# Reading a nanobody interface, variant by variant

The target is heme oxygenase from Pedobacter: MLQEKLKASTALLHDELENLMFVKSIMQRTLNVPQYRQILLTNYLAHLYYEEQIHQSISKQLAEALNIDKRKKTDALIADLRDVNLSVANLAKKFPVAEVSIPSESFALGAMYVLEGATLGGSVIVKQLLLNPNFPRDYSFNYYNVYAKDLMKNWQQFVAVLNTLPDEEHEQAIDGANFMFSAIAQLAKQIKDLEVEKSKDN

The starting binder is a nanobody of 118 residues: QVQLVETGGGLVQPGGSLKLSCAASGSIFRLAFVGWYRQAPGKQRELVATMYANDLTYSEDSVKGRFTISRDNAKNTVYLQMNSLKPEDTAVYYCNAMDAFRGYDQYWGQGTQVTVSS

This is the structural model for those sequences.
Amino acid sequence: MLQEKLKASTALLHDELENLMFVKSIMQRTLNVPQYRQILLTNYLAHLYYEEQIHQSISKQLAEALNIDKRKKTDALIADLRDVNLSVANLAKKFPVAEVSIPSESFALGAMYVLEGATLGGSVIVKQLLLNPNFPRDYSFNYYNVYAKDLMKNWQQFVAVLNTLPDEEHEQAIDGANFMFSAIAQLAKQIKDLEVEKSKDN
Amino acid sequence: QVQLVETGGGLVQPGGSLKLSCAASGSIFRLAFVGWYRQAPGKQRELVATMYANDLTYSEDSVKGRFTISRDNAKNTVYLQMNSLKPEDTAVYYCNAMDAFRGYDQYWGQGTQVTVSS
Repeated sequence: MLQEKLKASTALLHDELENLMFVKSIMQRTLNVPQYRQILLTNYLAHLYYEEQIHQSISKQLAEALNIDKRKKTDALIADLRDVNLSVANLAKKFPVAEVSIPSESFALGAMYVLEGATLGGSVIVKQLLLNPNFPRDYSFNYYNVYAKDLMKNWQQFVAVLNTLPDEEHEQAIDGANFMFSAIAQLAKQIKDLEVEKSKDN
Repeated sequence: QVQLVETGGGLVQPGGSLKLSCAASGSIFRLAFVGWYRQAPGKQRELVATMYANDLTYSEDSVKGRFTISRDNAKNTVYLQMNSLKPEDTAVYYCNAMDAFRGYDQYWGQGTQVTVSS
């Protein structure tokens, strides 16, 4: 099945990304606000740069099957950025949107495997963040609960679409997934370096 | 690794009730959900209800109001209370869980038979 091929071919990149996104600190309830800010900004930029282009590369028929308009996550991320005092207007100046070439629908679905799969961790992450004493009680954590009770239904709808891809399209989907993991990892590294340098605007 | 064991299936008359249990063992704190699927003879396996790590729940429309999912965290056990059972609820019921992070690994129990017959 394509899902098993995607899992196998991306395993090392997935493990690297978990390290870059502080999953160990989340699970140990030791994550701090600067690290959380890095996670939010990385996810925001990943969705800002890639999600719309990925969604637009999917045929109308498959977009309807996926209920694609309900899969946009940037508004949840924008709301969460306010908790950590990051302004969308200022971020737009620092991180201009670059054009991204999506070569095929199968590549787009492979990249979407990564963005949709990241939502599966959300229910665990929210629980751990709510139990973490470093965070104010009024943080919203909207991104990690973006699908709420529909999370598993949305994931199953997505996997059902993946399983319709014929074998000759599988390599394009694998390329899309590897691209998306690599793109998020590069953003995470860039954001980490910027937080170390810290803005001179202080 | 997570191991899932279902219990509580059996034969019941229409209108009756059963309570299914799914006991989990092993390293379970990374599970995004624990849920129930069912498979009737000659049909595809279908989602019935889900309990998420943050205590949100989901139930399919066909069972809403009749089936209730719940959890006992001390026992690492998820329950499916099934009321007002109908012949169309006859199926093998499977407990399922998914790892939130590790390549989305899924774990399945062996299933428990529920038979609703007059």

The site is mostly helical. The binder's CDR3 lies against the target's H14, V23, M27 and the stretch from Y113 to I125, while CDR1, CDR2 and the framework reach the target's S123 and the stretch from A148 to Q156. Every structure and outcome here is computed, and none is measured.

Numbering is sequential along each chain, without an antibody numbering scheme. Replacements are always in the binder, and each variant is compared with the template, the best design so far.

## F29W+Y104F

Q: F29 grazes the target's M27 and V124, while Y104 rests against its H14, Y113, G117, L120 and W155. Is F29W+Y104F a weaker or stronger partner?

A: Neither, by prediction, so the template stays. W29 settles against the target's M27, and F104 keeps only Y113 and W155. The tyrosine hydroxyl seems dispensable, though the two replacements could offset each other.

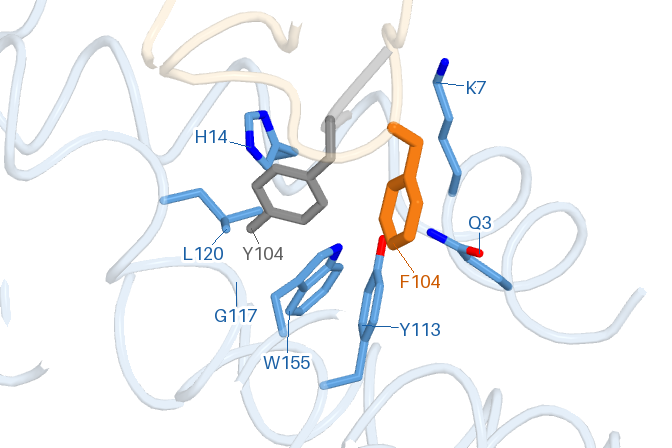
Y104F near the target's H14, Y113, L120 and W155, with the old side chain gray, the new one orange and target residues blue. Throughout, dashed lines are the polar contacts of just the one model drawn; only those that persist from model to model count as bonds in the text.

## Y104M

Q: Were the binder to carry Y104M, losing the ring that lies in that same pocket, how would it fare?

A: Likely on par with the template, which is kept. M104 reaches the target's Y113, G117, L120 and W155, though not H14. A flexible hydrophobic chain can apparently stand in for the ring.

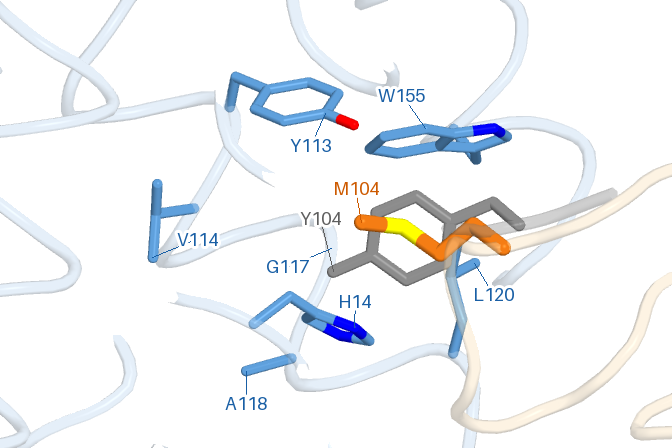
Y104M beside the target's H14, Y113, G117, L120 and W155.

## T57I

Q: T57 in CDR2 only brushes the target's K149. Does T57I hold on more tightly?

A: Yes, in the prediction, and it becomes the template. I57 makes the same faint contact. Elsewhere, binder Y52 gains the target's S123, and binder R71 no longer sits close to the like-charged target K127. The benefit may be indirect, since position 57's own contacts do not explain it.

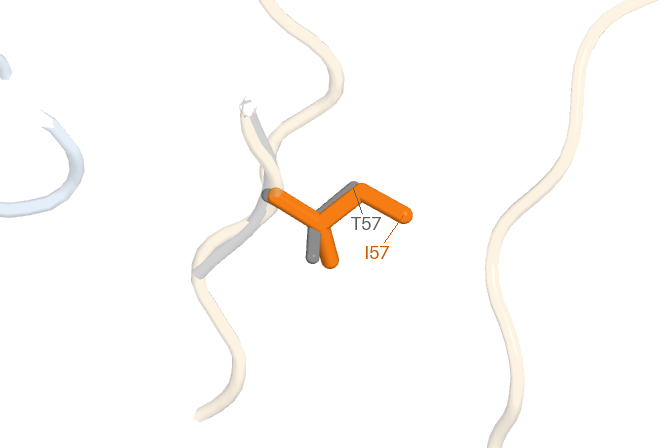
T57I, with no target residue close enough to be drawn.

## F33W+A100P

Q: F33 leans on the target's M152. A100 touches the target's V124 and shares a backbone hydrogen bond with G121. How does F33W+A100P alter recognition?

A: Predicted recognition improves, and both replacements join the template. W33 spreads across the target's L120, L151, M152 and W155. P100, lacking an amide hydrogen, gives up the bond but lies against the target's L120 and G121. Binder Y37, L47 and T50 close around target M152, while binder R30 loses its salt bridge to target E18.

The larger ring may bury more hydrophobic surface and proline may steady CDR3, but their effects cannot be separated.

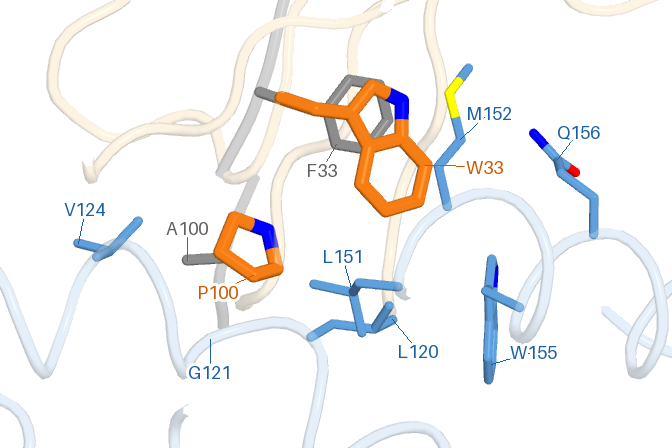
F33W+A100P with the target's L120, G121, L151, M152 and W155.

## A53I+G103W

Q: A53 sits against the target's S123 and V124, and G103 skims its K7, H14 and Y113. Is A53I+G103W a weaker or stronger partner?

A: Much weaker, the prediction suggests, and it is set aside. I53 additionally reaches the target's K127, and W103 meets H14. However, hydrogen bonds vanish from binder A32 to target S123 and from binder Y58 to target K153. Added bulk at either position may push the loops out of place.

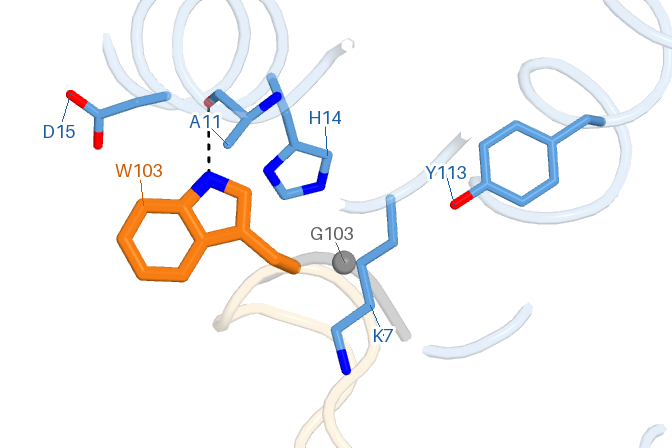
G103W near the target's K7, H14 and Y113.

## T50W+P100L+R102Y

Q: T50 contacts the target's M152, P100 its L120 and G121, and R102 only grazes its K7. Were the binder to carry T50W+P100L+R102Y, how would it fare?

A: It is predicted to fare far worse, so the template stands. No reliable binding arrangement emerges, leaving no new contacts to read. Tryptophan could crowd the target's M152, or leucine could loosen CDR3, but no single replacement can be blamed.

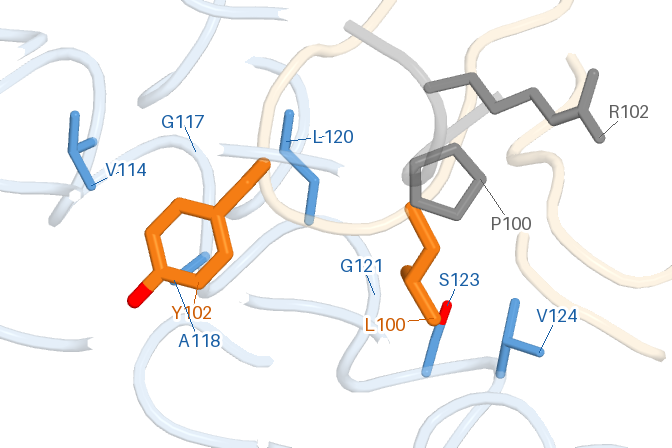
R102Y and P100L, laid onto the earlier design's pose, near the target's L120, G121 and V124.

## F29S+Y104W

Q: In this template F29 touches the target's M27, K127 and Q128, and Y104 occupies its usual pocket. Does F29S+Y104W hold on more tightly?

A: Seemingly not; the modelled grip stays similar, and neither replacement is kept. S29 just brushes the target's V124. W104 retains the tyrosine's partners, adds the target's V114 and F181, and hydrogen bonds to the G117 backbone. The pocket has room for tryptophan, though lost contact at position 29 could mask a gain.

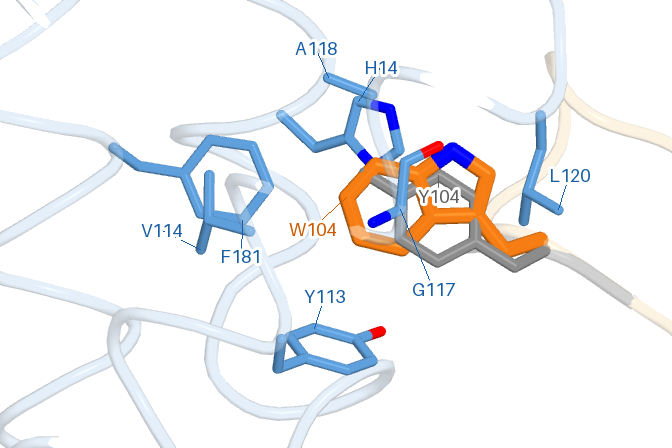
Y104W among the target's H14, Y113, V114, G117, L120 and F181.

## N96I+R102N+G103Q

Q: N96 touches the target's M152, while R102 and G103 hover near its K7. How does N96I+R102N+G103Q alter recognition?

A: Predicted recognition is about the same, and the template is unchanged. I96 still meets the target's M152, N102 has no lasting contact, and Q103 lies along the target's K7 and A11. These positions seem fairly permissive, and position 103 evidently need not be glycine.

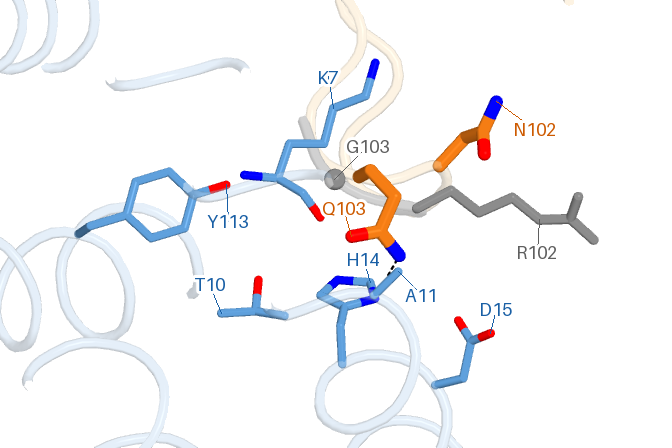
G103Q and R102N near the target's K7, A11 and H14.

## V34M+Y104W

Q: V34 makes no lasting target contact, and Y104 lies between the target's H14, Y113, G117, L120 and W155. Is V34M+Y104W a weaker or stronger partner?

A: Apparently neither, as computed, so the template remains. M34 also stays off the target. W104 again adds the target's V114 and F181 and bonds to the G117 backbone. A fuller pocket does not seem sufficient for a gain here.

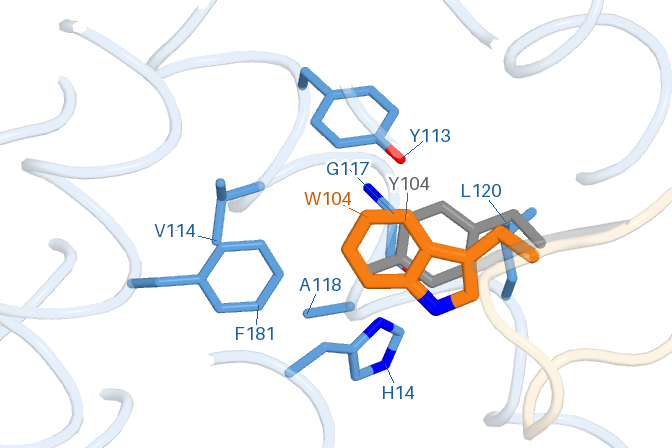
Y104W with the target's Y113, V114, G117, L120 and F181.

## R30S+D105S

Q: R30 now only skims the target's M27 and V124, and D105 forms a salt bridge with its K7. Were the binder to carry R30S+D105S, how would it fare?

A: Likely level with the template, which stays. S30 keeps the faint contacts, and S105 hydrogen bonds to the target's K7. A neutral polar group may be enough for this lysine.

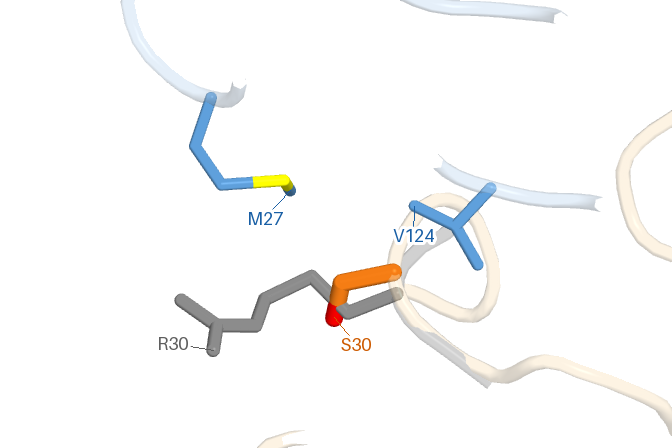
R30S near the target's M27 and V124.

## A32G+T50Y+N54G

Q: The A32 backbone hydrogen bonds to the target's S123, and T50 touches its M152. N54 rests on the target's S123 and bonds to N145. Does A32G+T50Y+N54G hold on more tightly?

A: No; the predicted grip loosens greatly, and the variant is dropped. The binder cannot be placed with confidence. Both variants with an aromatic residue at position 50 end this way, which suggests crowding near the target's M152, although each carries other replacements.

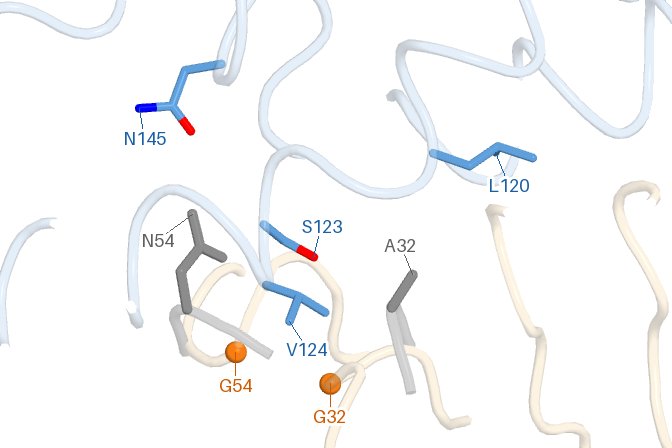
A32G and N54G, laid onto the earlier design's pose, near the target's S123, V124 and N145.

## A32G+D99E+Y104W

Q: A32 has its backbone bond to the target's S123, D99 has no stable partner, and Y104 sits in the pocket by the target's Y113 and W155. How does A32G+D99E+Y104W alter recognition?

A: Recognition is predicted to improve, and all three enter the template. G32 loses the bond and merely grazes the target's V124, E99 stays free, and W104 makes its familiar wider contacts. Binder M98 gains target M152, while binder W33 leaves target L120 and W155.

Since Y104W brings no gain in its earlier pairings, the other replacements may let the loops settle around it. None can be credited alone.

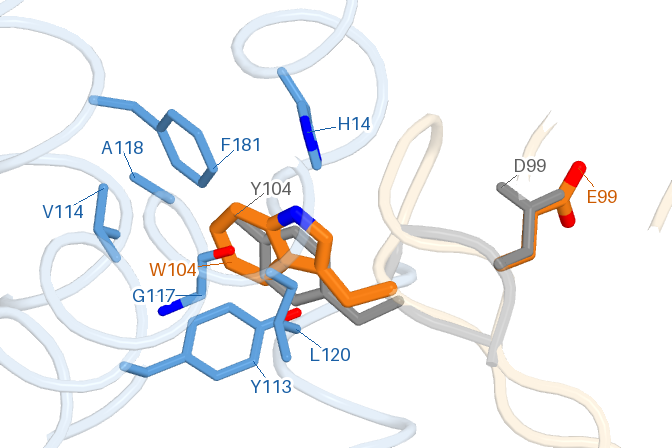
Y104W and D99E, with the target's H14, Y113, V114, G117 and F181.

## F29S+V34M

Q: Neither F29 nor V34 has a lasting target contact in the current template. Is F29S+V34M a weaker or stronger partner?

A: Stronger, according to the prediction, and it becomes the template. S29 and M34 also stay clear of the target, and binder P100 loses target G121, so contacts do not explain the gain. Each replacement appears earlier in a neutral variant, suggesting an effect on CDR1 shape that depends on context.

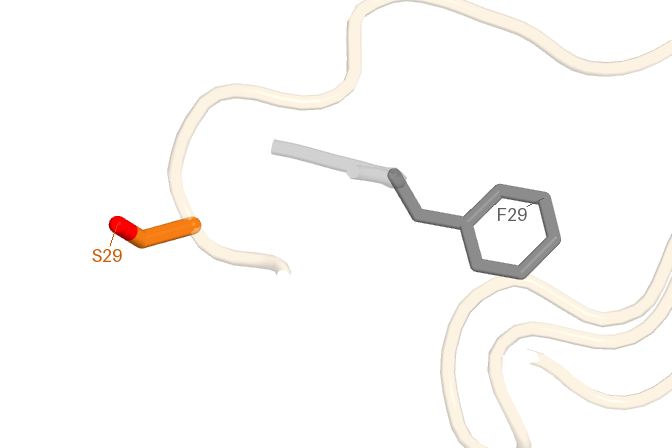
F29S, with the old binder laid onto the new pose and no target residue close enough to be drawn.

## G32P

Q: G32 lightly touches the target's V124. Were the binder to carry G32P, how would it fare?

A: Far worse by prediction, so glycine stays. P32 makes no stable target contact. CDR3 backbone bonds shift too: binder R102 loses target E18, while binder F101 gains target H14 and binder W104 gains target Q3. Proline probably forces a CDR1 backbone shape that glycine and alanine can avoid.

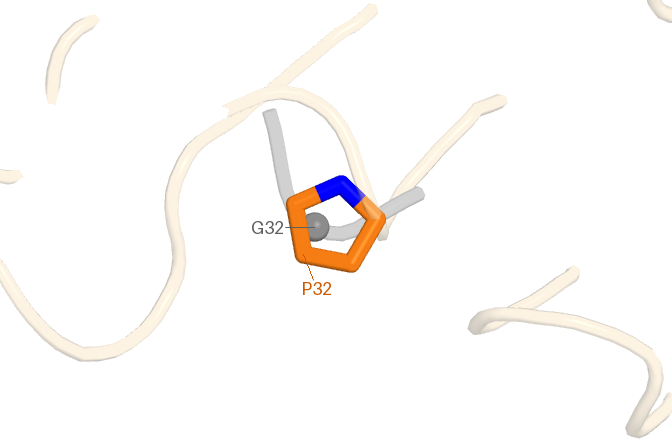
G32P, with the old binder laid onto the new pose and no target residue close enough to be drawn.

## D105N

Q: D105 forms a salt bridge with the target's K7 but also lies near its like-charged E4. Does D105N hold on more tightly?

A: Seemingly not; the computed grip is similar, and D105 is retained. N105 hydrogen bonds to the target's K7. Losing attraction and repulsion together may roughly cancel, and serine's earlier result likewise suggests the charge is optional.

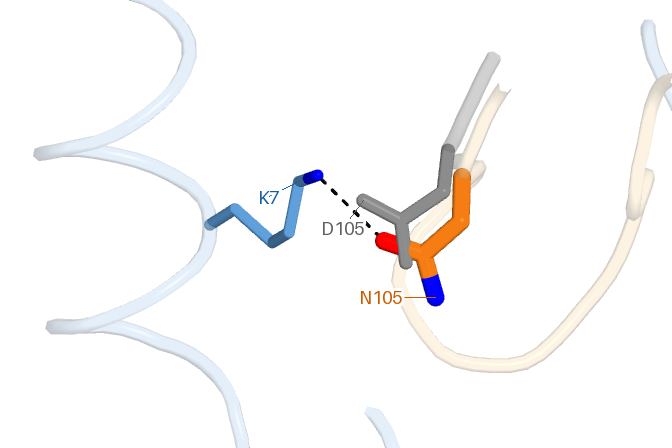
D105N beside the target's K7.

## P100D

Q: P100 rests against the target's L120. How does P100D alter recognition?

A: Predicted recognition worsens sharply, and proline is kept. D100 restores the backbone bond to the target's G121 and touches G121 and V124. Backbone bonds are lost, however, between binder Y52 and target L151 and between binder A53 and target S123. A carboxylate is probably costly to bury on this nonpolar surface, which accepts alanine and proline.

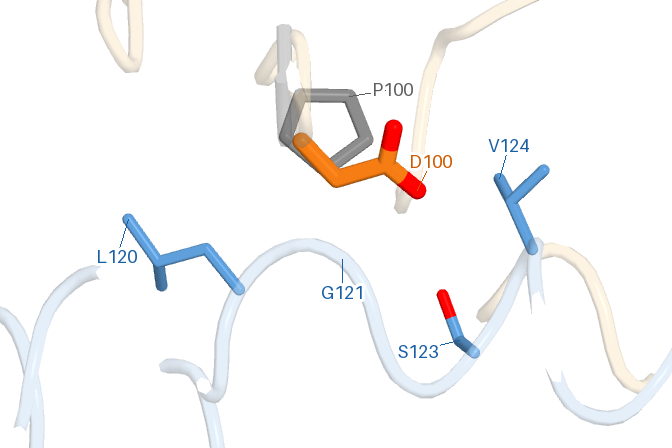
P100D near the target's L120, G121, S123 and V124.

## N54A+F101D

Q: N54 touches the target's S123, and F101 nestles among its V23, M27, G121, V124 and I125. Is N54A+F101D a weaker or stronger partner?

A: Far weaker, as modelled, and the template stays. No dependable complex is obtained. Trading a ring for a charge in a hydrophobic hollow is the likelier cause, though N54A may contribute.

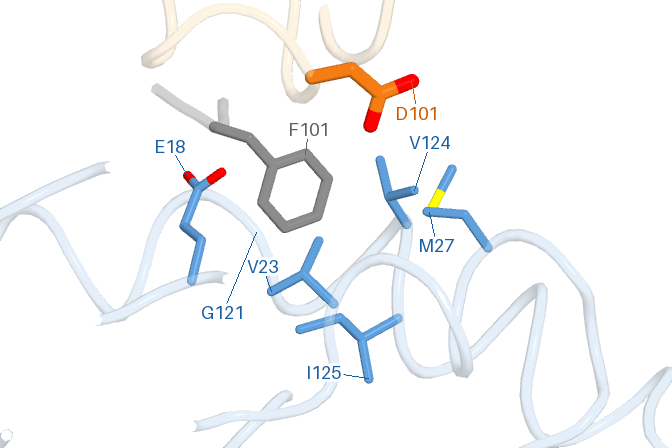
F101D, laid onto the earlier design's pose, near the target's V23, M27, V124 and I125.

## What this target wants from a binder

The best design carries F29S+A32G+F33W+V34M+T57I+D99E+A100P+Y104W. It is predicted to be a far better binder than the start, with a confidently modelled interface.

Its sequence is: QVQLVETGGGLVQPGGSLKLSCAASGSISRLGWMGWYRQAPGKQRELVATMYANDLIYSEDSVKGRFTISRDNAKNTVYLQMNSLKPEDTAVYYCNAMEPFRGWDQYWGQGTQVTVSS

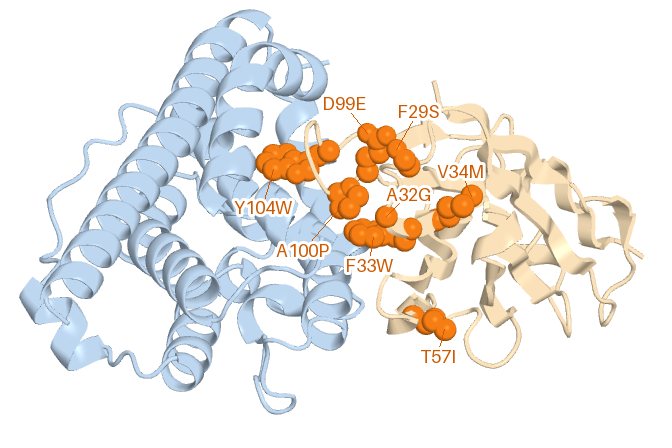
The final complex, with the target pale blue, the binder pale orange and side chains that differ from the start as orange spheres.

The predictions favor hydrophobic side chains on neighbouring patches of the target. Binder F101 fills the hollow by the target's V23, M27 and I125. Position 104 needs a sizeable hydrophobic residue beside the target's Y113, L120 and W155; tryptophan reaches furthest, though tyrosine, phenylalanine and methionine also serve. Binder W33, L47, T50, Y52 and M98 surround the target's M152, and binder P100 covers its L120.

Polar contacts frame this core. Binder Y52 bonds to the target backbone at K149, L151 and M152, the binder A53 backbone to target S123, and binder Y37 to target Q156. Binder position 105 can meet target K7 with either an acid or a neutral polar group.

The predictions disfavor proline at binder position 32 and aspartate at 100. Less certainly, because these come in combinations, they disfavor aspartate at 101, aromatics at 50, and added bulk at 53 and 103 together. They also favor attention to positions with little or no target contact, such as 29, 34 and 57, since extra contacts alone are a poor guide to predicted binding.